The target was a CarD family transcriptional regulator from Pseudomonadota, possibly a single domain of the full protein. The site consisted mainly of β-strands, together with nearby loops and a short stretch of helix.

Target sequence: MSHEILFSIGDTVVYPTRGVGCVKDIETQDISGHILQVYVIQFDHDQLTIRLPLTRALSSGLRKLSAPDVFHKTLEVLKAPPQVRKIMWSKRAQEFEAKINSGNPLSIAEVLRDLYKIQPNQEQSYSERQIFQSALVRLAREKALVENTTISQATQDIECSLSSKLS

The starting design was a 76-residue minibinder: MDIDELSEEEMLELIKKLAKRAKEDGEKTLIVIDNEKRSEEFYKEAEEIIKEYGKDGEVIEIAISPNDYRRVFRKR

Here is the predicted structure of the unmutated complex.
């Protein structure tokens, strides 16, 4: 029985907890007569490789780059008012980490929106800054590829959208 | 050829083969093999395999789901 190959060698893909990567190979493994295929996905930024069986691709959340209209929607999320929640920081941080690890650009944009300080005299704490930077890097890397621009330009566009809300 | 049809022993054999490939490549590697909970004995044996092959600074991790990240090993 042939397995459905959803991604090809050379494809740019997104893995939810790692971000943008590239399919470098599809390896074949023989396990007691079972023939299995395994994606080999490389993440240049981390110099990390993921070995992921083909049949786990969709359940793991592996996907192609988002369509450009998704990033138009992320800009609108970035400009929207932040969602303020009165809960312990540890719980709020856990919610933010889950959104970042979902790999969903809209969810990641919500993290940036909600952590961006509207009041000019407030500073982010160390943990807020770490979460904010993680979300920013994740969104900017995908945005840059989707829009065929640099990560620096994508970062600037995201930050401009966030700061436009202050005016 | 769905990996869900593999026994725990067969899954450990898969982990061993993938860990061996990771060691031969000399790259930091995350192995993603499972979408459900297995016995504690399975994870203990998987950890031993990954320790054996990851000794030279490779990171080999077993992910249960995209949102249930479990780090089995970390080397610098």
């Amino acid at each position: 029985m042939s397995h459905e190959i959803l991604f090809s060698i050379g494809d740019t893909v997104v893995y939810p907890t790692r971000g943008v990567g590239c399919v470098k190979d599809i390896e074949t493994q023989d396990i007691s007569g079972h023939i299995l295929q395994v994606y080999v996905i490389q993440f240049d930024h981390d110099q990390l490789t993921i070995r992921l069986p083909l049949t786990r691709a969709l359940s793991s959340g592996l996907r192609k780059l988002s369509a450009p209209d998704v990033f138009h929607k992320t800009l609108e999320v970035l400009k929207a008012p932040p969602q303020v929640r009165k809960i312990m920081w540890s719980k709020r941080a856990q919610e933010f980490e889950a959104k970042i690890n979902s790999g969903n650009p809209l969810s990641i944009a919500e993290v940036l929106r909600d952590l961006y300080k509207i009041q000019p005299n407030q500073e982010q704490s160390y943990s807020e800054r770490q979460i904010f930077q993680s979300a920013l890097v994740r969104l900017a890397r995908e945005k840059a590829l989707v829009e065929n621009t640099t990560i620096s330009q994508a970062t600037q566009d995201i930050e401009c959208s966030l700061s436009s809300k202050l005016s | 050829m769905d990996i869900d049809e593999l026994s725990e022993e067969e899954m450990l054999e898969l982990i061993k083969k993938l860990a061996k490939r990771a060691k031969e490549d000399g790259e930091k590697t995350l192995i993603v093999i499972d979408n459900e909970k297995r016995s504690e004995e399975f994870y203990k044996e998987a950890e031993e395999i990954i320790k054996e092959y990851g000794k030279d600074g490779e990171v080999i991790e077993i992910a249960i789901s995209p949102n249930d990240y479990r780090r089995v090993f970390r080397k610098r």

All structures and outcomes described here came from structure prediction rather than measurement, and real binding may differ.

In the starting model, the binder's first strand paired with a target strand, through backbone hydrogen bonds from binder Lys28, Leu30 and Val32 to target Thr49 and Arg51. The binder's first helix laid Leu14 and Leu18 across a patch formed by target Gln29, Ile31, Leu36, Val38 and Arg51. Its N-terminal loop rested against target His34, Leu36, Pro53 and Arg56. Each candidate was made from the best design so far, the incumbent, and compared with it.

Candidate 1 combined E13F and V32K, and it ranked lower than the starting design. On the binder's first helix, Glu13 had touched target Ile31 and hydrogen-bonded to target Ser32, whereas phenylalanine kept only the Ile31 contact. On the binder's first strand, Lys32 preserved the backbone bond to target Arg51 but lay against target Tyr15 instead of Leu52. The lost hydrogen bond or the charge placed in a nonpolar spot could each have been responsible, and neither change was kept.

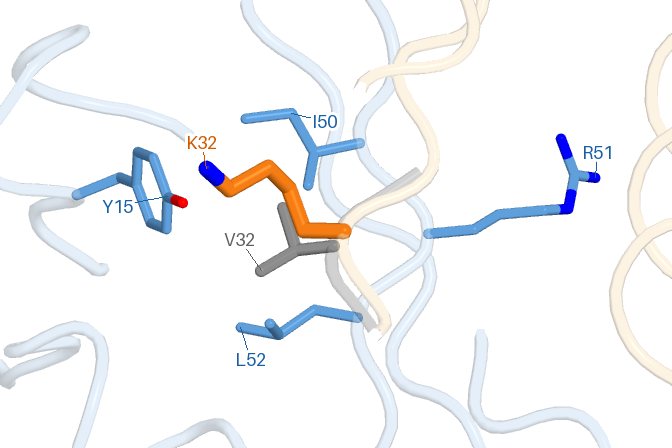
Binder change V32K beside target Tyr15, Ile50, Arg51 and Leu52, with the old side chain in gray, the new one in orange and target residues in blue. The close-ups each come from a single predicted structure, whose polar contacts are dashed; the description keeps to bonds found in a majority of the models.

Candidate 2, L30Y, ranked about level with the incumbent. Binder Leu30, in the middle of the paired strand, had rested on target Ile50. Tyrosine retained that contact and the backbone bonds while also reaching target Arg18 and Leu48, and binder Glu27 gained a hydrogen bond to target Gln42. There appeared to be room for a ring here, but the added contacts brought no clear benefit, so leucine stayed.

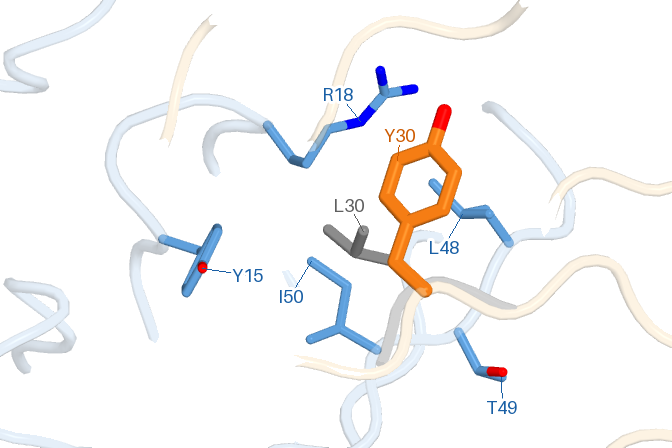
Binder change L30Y with target Tyr15, Arg18, Leu48, Thr49 and Ile50.

With E61R, candidate 3 left predicted binding essentially unchanged. Position 61 sat on the binder's second strand, where neither glutamate nor arginine made a lasting contact with the target. That probably explained why reversing the charge mattered so little, and the change was not carried forward.

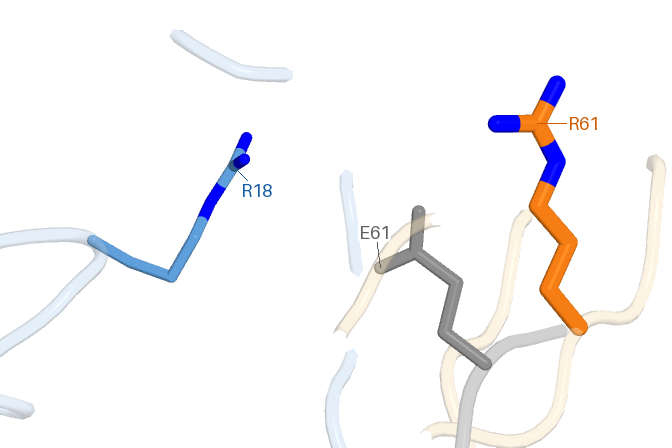
Binder change E61R with target Arg18.

Candidate 4 paired L30G with I31A and was predicted to destabilize the complex. Binder Gly30 still made the backbone bonds to target Thr49 and Arg51, but had no side chain to cover target Ile50. Binder residue 31 only grazed the target, before and after. Nearby, binder Thr29 exchanged its packing against target Arg51 for hydrogen bonds, and binder Leu18 lost target Val38. Trimming two hydrophobic side chains may have cost both interface packing and support for the strand, though their effects could not be separated. The incumbent stood.

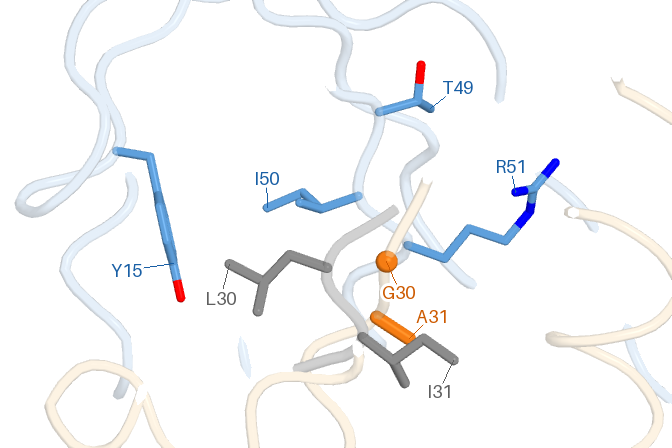
Binder changes L30G and I31A with target Tyr15, Thr49, Ile50 and Arg51.

Candidate 5 carried D34F, which was predicted to strengthen binding. In the loop after the binder's first strand, Asp34 had only brushed target Arg56. Phenylalanine settled against Arg56, Ser59 and Ser60 on the target's helix. Although an acid might seem the natural partner for arginine, a broad ring can lie along its long side chain and cover small neighbors too, which was the likely advantage here. This candidate became the incumbent.

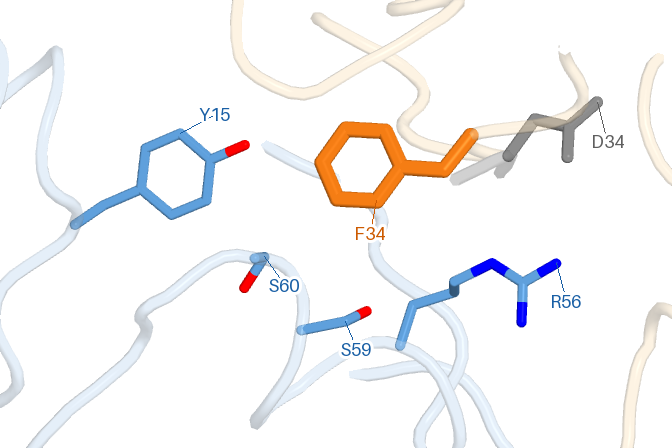
Binder change D34F with target Tyr15, Arg56, Ser59 and Ser60.

M1H, in candidate 6, made no appreciable difference to the ranking. The binder's N-terminal methionine had lain against target His34 and Leu36, with a backbone hydrogen bond to target His3. Histidine made only glancing contacts, and binder Ile3 also lost touch with target Leu36. Since these losses carried no clear penalty, the very tip of the chain probably contributed little. Methionine was retained.

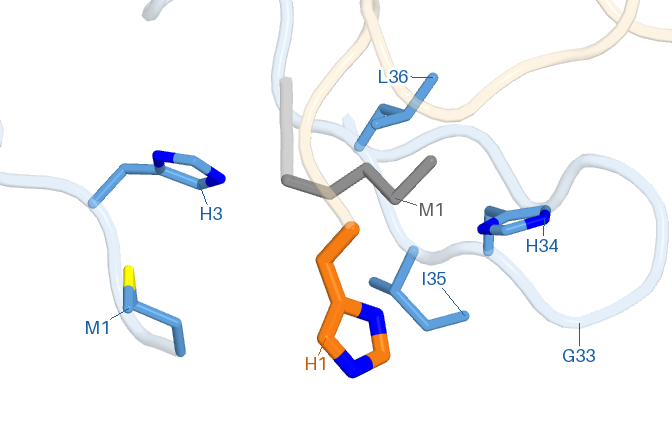
Binder change M1H with target Met1, His3, Gly33, His34, Ile35 and Leu36.

Candidate 7 introduced L14I and ranked lower. From the binder's first helix, Leu14 had reached target Gln29, Ile31 and Leu36, but isoleucine missed Gln29. Along the same helix, binder Glu10 lost target Ile31 and Ser32, and binder Leu18 lost target Val38. A new hydrogen bond from binder Lys28 to the backbone of target Asp46 did not compensate. Isoleucine branches closer to the backbone than leucine, and that shape may have seated the helix less well. The change was dropped.

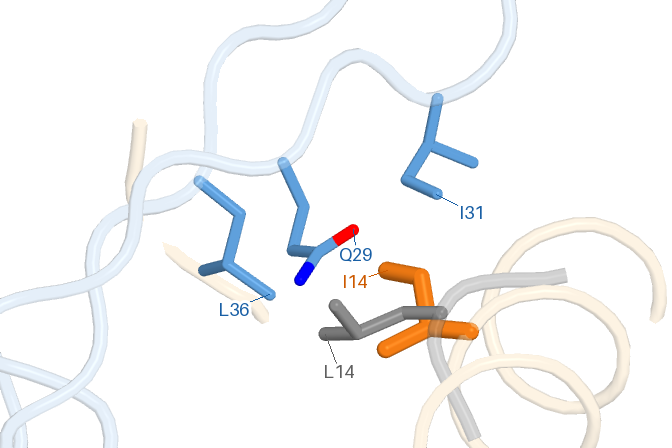
Binder change L14I with target Gln29, Ile31 and Leu36.

Together, K17L and R21Q in candidate 8 were predicted to weaken binding. Both lay on the binder's first helix. Leu17 kept the contact with target Ile31 but could not replace lysine's hydrogen bond to the backbone of target Asp30. Gln21 hydrogen-bonded to target Gln29, giving up arginine's salt bridge with target Glu27. The pair also removed a positive charge from beside target Arg51, and binder Tyr69 came into contact with target Thr17. The lost polar links plausibly outweighed these gains, although neither change was tested alone. Both were discarded.

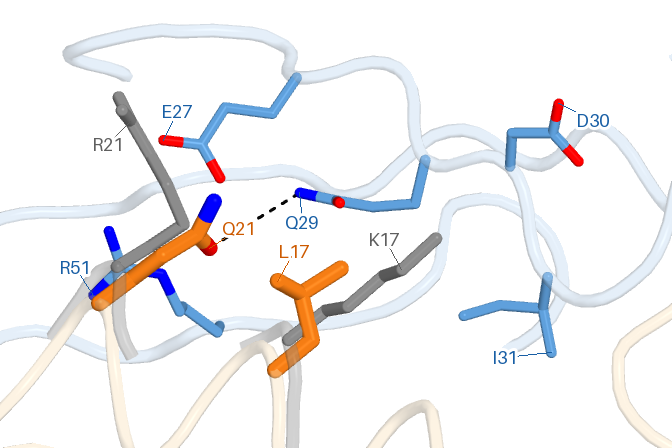
Binder changes R21Q and K17L with target Glu27, Gln29, Asp30, Ile31 and Arg51.

Candidate 9, with L18V and Y69E, ranked below the incumbent. Binder Leu18 had spanned target Gln29, Val38 and Arg51, while the shorter valine reached only Arg51. On the binder's third strand, Tyr69 had hydrogen-bonded to target Tyr15, and glutamate found no steady partner. Binder Thr29 gained a hydrogen bond to target Arg51, but binder Ile3 and Leu14 both lost target Leu36, and binder Ile33 lost its backbone bond to target Arg56. Either change could have loosened the interface, and neither was adopted.

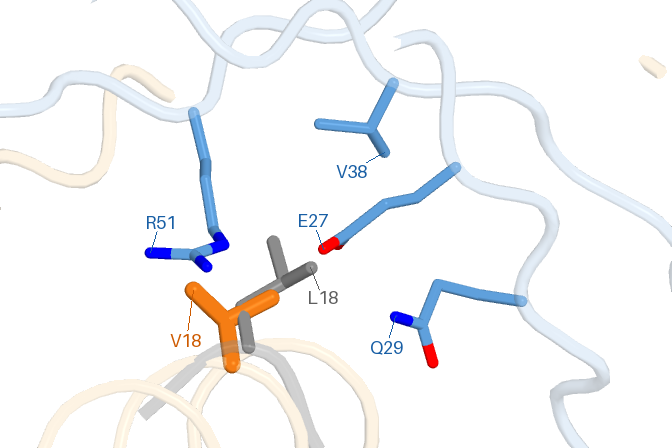
Binder change L18V with target Glu27, Gln29, Val38 and Arg51.

Candidate 10 combined E27G and K28N and was predicted to stabilize the complex. At the entrance to the binder's first strand, Glu27 had hydrogen-bonded to target Gln42 and Thr49, whereas glycine only skimmed target Gln47. Binder Asn28 gave up lysine's contact with target Leu48, but kept the backbone bond to target Thr49 and added one to Gln47. Binder Asp25 now touched target Thr49, and binder Arg21 gained a backbone hydrogen bond to target Arg51, which binder Leu18 no longer reached. Glycine and asparagine both adopt backbone angles that most residues disfavor, so they may have let the strand pairing extend. The credit belonged to the pair, which joined D34F in the new incumbent.

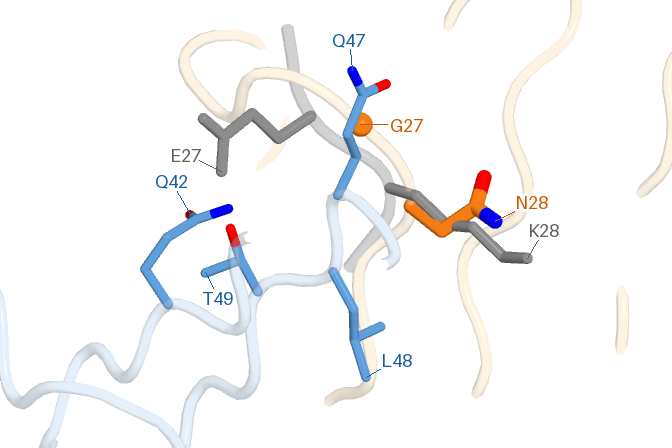
Binder changes K28N and E27G with target Gln42, Gln47, Leu48 and Thr49.

For candidate 11, L30H, the prediction was weaker binding. Binder His30 kept leucine's backbone bonds and its contact with target Ile50, and added target Leu48. Binder Leu18 regained target Arg51, but the recently acquired links from binder Arg21 to target Arg51 and from binder Asp25 to target Thr49 disappeared. Tyrosine had been tolerated at this position, so a ring alone was unlikely to be the problem. The more polar histidine may have been a poorer partner for the target's hydrophobic side chains. Leucine remained.

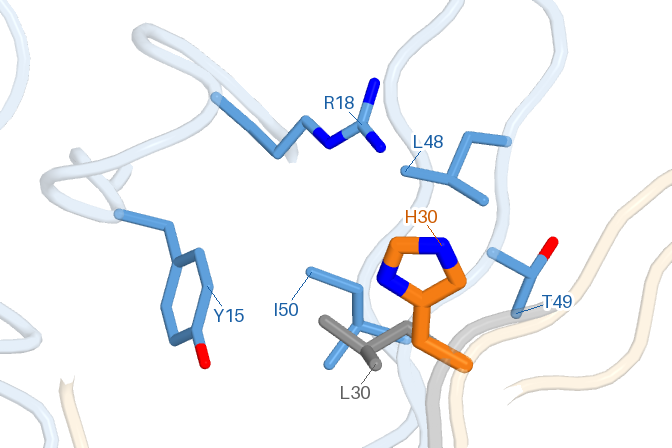
Binder change L30H with target Tyr15, Arg18, Leu48, Thr49 and Ile50.

Candidate 12 introduced L14F and ranked higher. Binder Phe14 held leucine's contacts with target Gln29, Ile31 and Leu36 and extended to target Val38 and Pro53. Binder Leu6 also came to rest on target Leu36. Taken with the isoleucine result, this suggested a largely hydrophobic patch that rewarded reach and breadth, and that leucine had only partly filled. The change was carried into the incumbent.

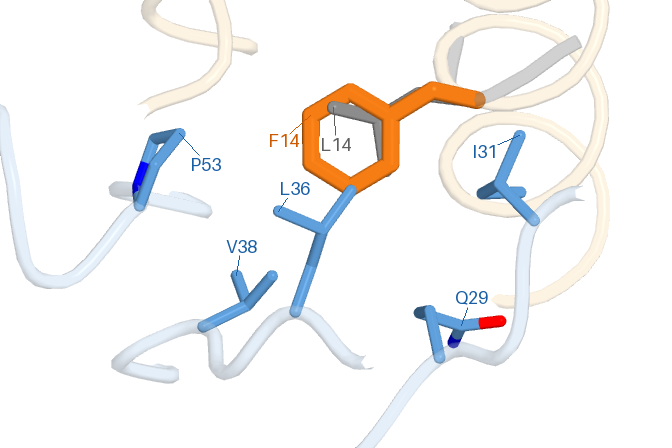
Binder change L14F with target Gln29, Ile31, Leu36, Val38 and Pro53.

Candidate 13, T29S, was roughly tied with the incumbent. On the binder's first strand, Thr29 had leaned against target Arg51, while serine made only faint contact with target Leu48 and Thr49. Binder Leu18 picked up target Gln29 and Arg51, and binder Asp25 lost target Thr49. These small gains and losses may have cancelled out, and threonine was kept.

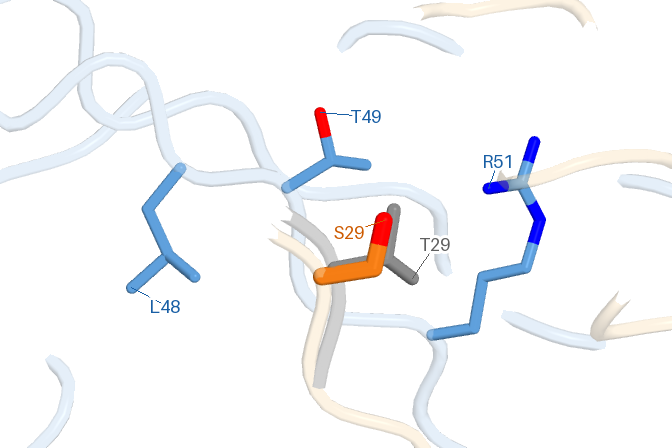
Binder change T29S with target Leu48, Thr49 and Arg51.

A63V, in candidate 14, was predicted to destabilize the complex. Neither alanine nor valine at this position on the binder's second strand made sustained contact with the target, so direct contacts did not explain the result. Elsewhere, binder Leu18 gained target Arg51, but binder Glu10, Asp25 and Asn28 lost their links to target His34, Thr49 and Gln47, respectively. The extra bulk might have shifted the binder's own packing. The incumbent was unchanged.

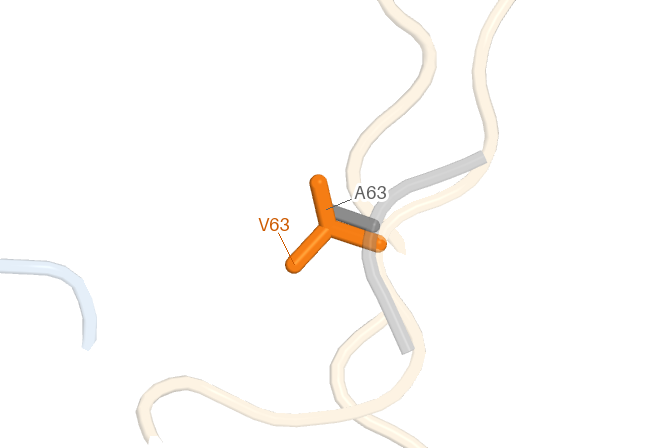
Binder change A63V, with no target residue near enough to be drawn.

Candidate 15 carried A22F and ranked far lower. On the binder's first helix, Ala22 had hardly reached target Arg51. Phenylalanine pressed against that arginine, while binder Thr29 lost its own contact with it. This exchange alone seemed too small to explain so large a drop. Possibly the ring crowded the space where the binder's helix and strand met around target Arg51. Alanine stayed.

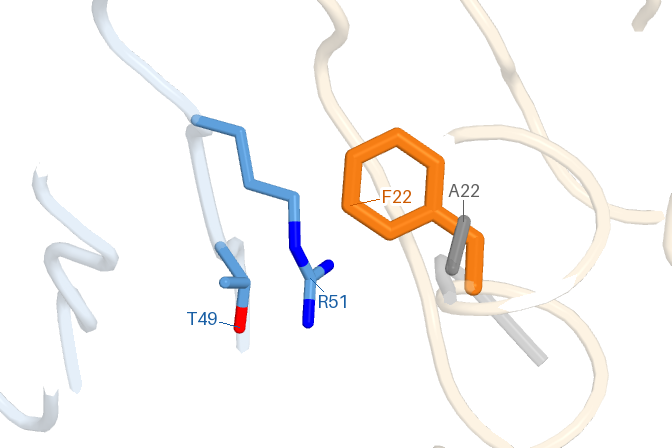
Binder change A22F with target Thr49 and Arg51.

The best design overall was candidate 12, carrying L14F, E27G, K28N and D34F. It ranked far higher than the starting design, and its interface was predicted with confidence.

Final sequence: MDIDELSEEEMLEFIKKLAKRAKEDGGNTLIVIFNEKRSEEFYKEAEEIIKEYGKDGEVIEIAISPNDYRRVFRKR

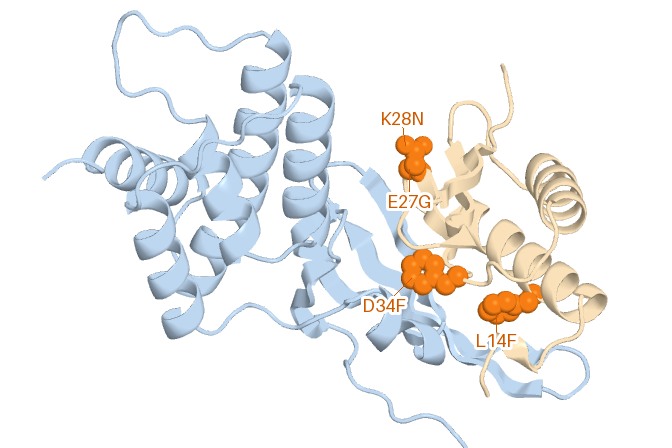
The whole final complex, with the target in pale blue, the binder in pale orange and the side chains that differ from the start as orange spheres.

Against this target, the predictions favored a binder strand that paired through the backbone of positions 28, 30 and 32 with target Gln47, Thr49 and Arg51, with glycine and asparagine together at binder positions 27 and 28 leading into it. They also favored two aromatic anchors: binder Phe14 in the patch around target Ile31, Leu36, Val38 and Pro53, and binder Phe34 against target Arg56, Ser59 and Ser60. Binder position 30 did best with a sizeable, mostly nonpolar side chain, leucine or tyrosine, over target Ile50. Paired changes gave less certain support for keeping binder Leu18 and Val32 for hydrophobic packing, and binder Lys17 and Arg21 for polar links to target Asp30 and Glu27.

The predictions disfavored β-branched isoleucine at binder position 14, histidine at 30, trimming 30 and 31 together, and larger replacements for the alanines at 63 and especially 22. Binder positions 1, 29 and 61 were indifferent to the changes tried. Added bulk appeared to help where it reached uncovered target surface from positions 14 and 34, while positions 22 and 63 were best left small.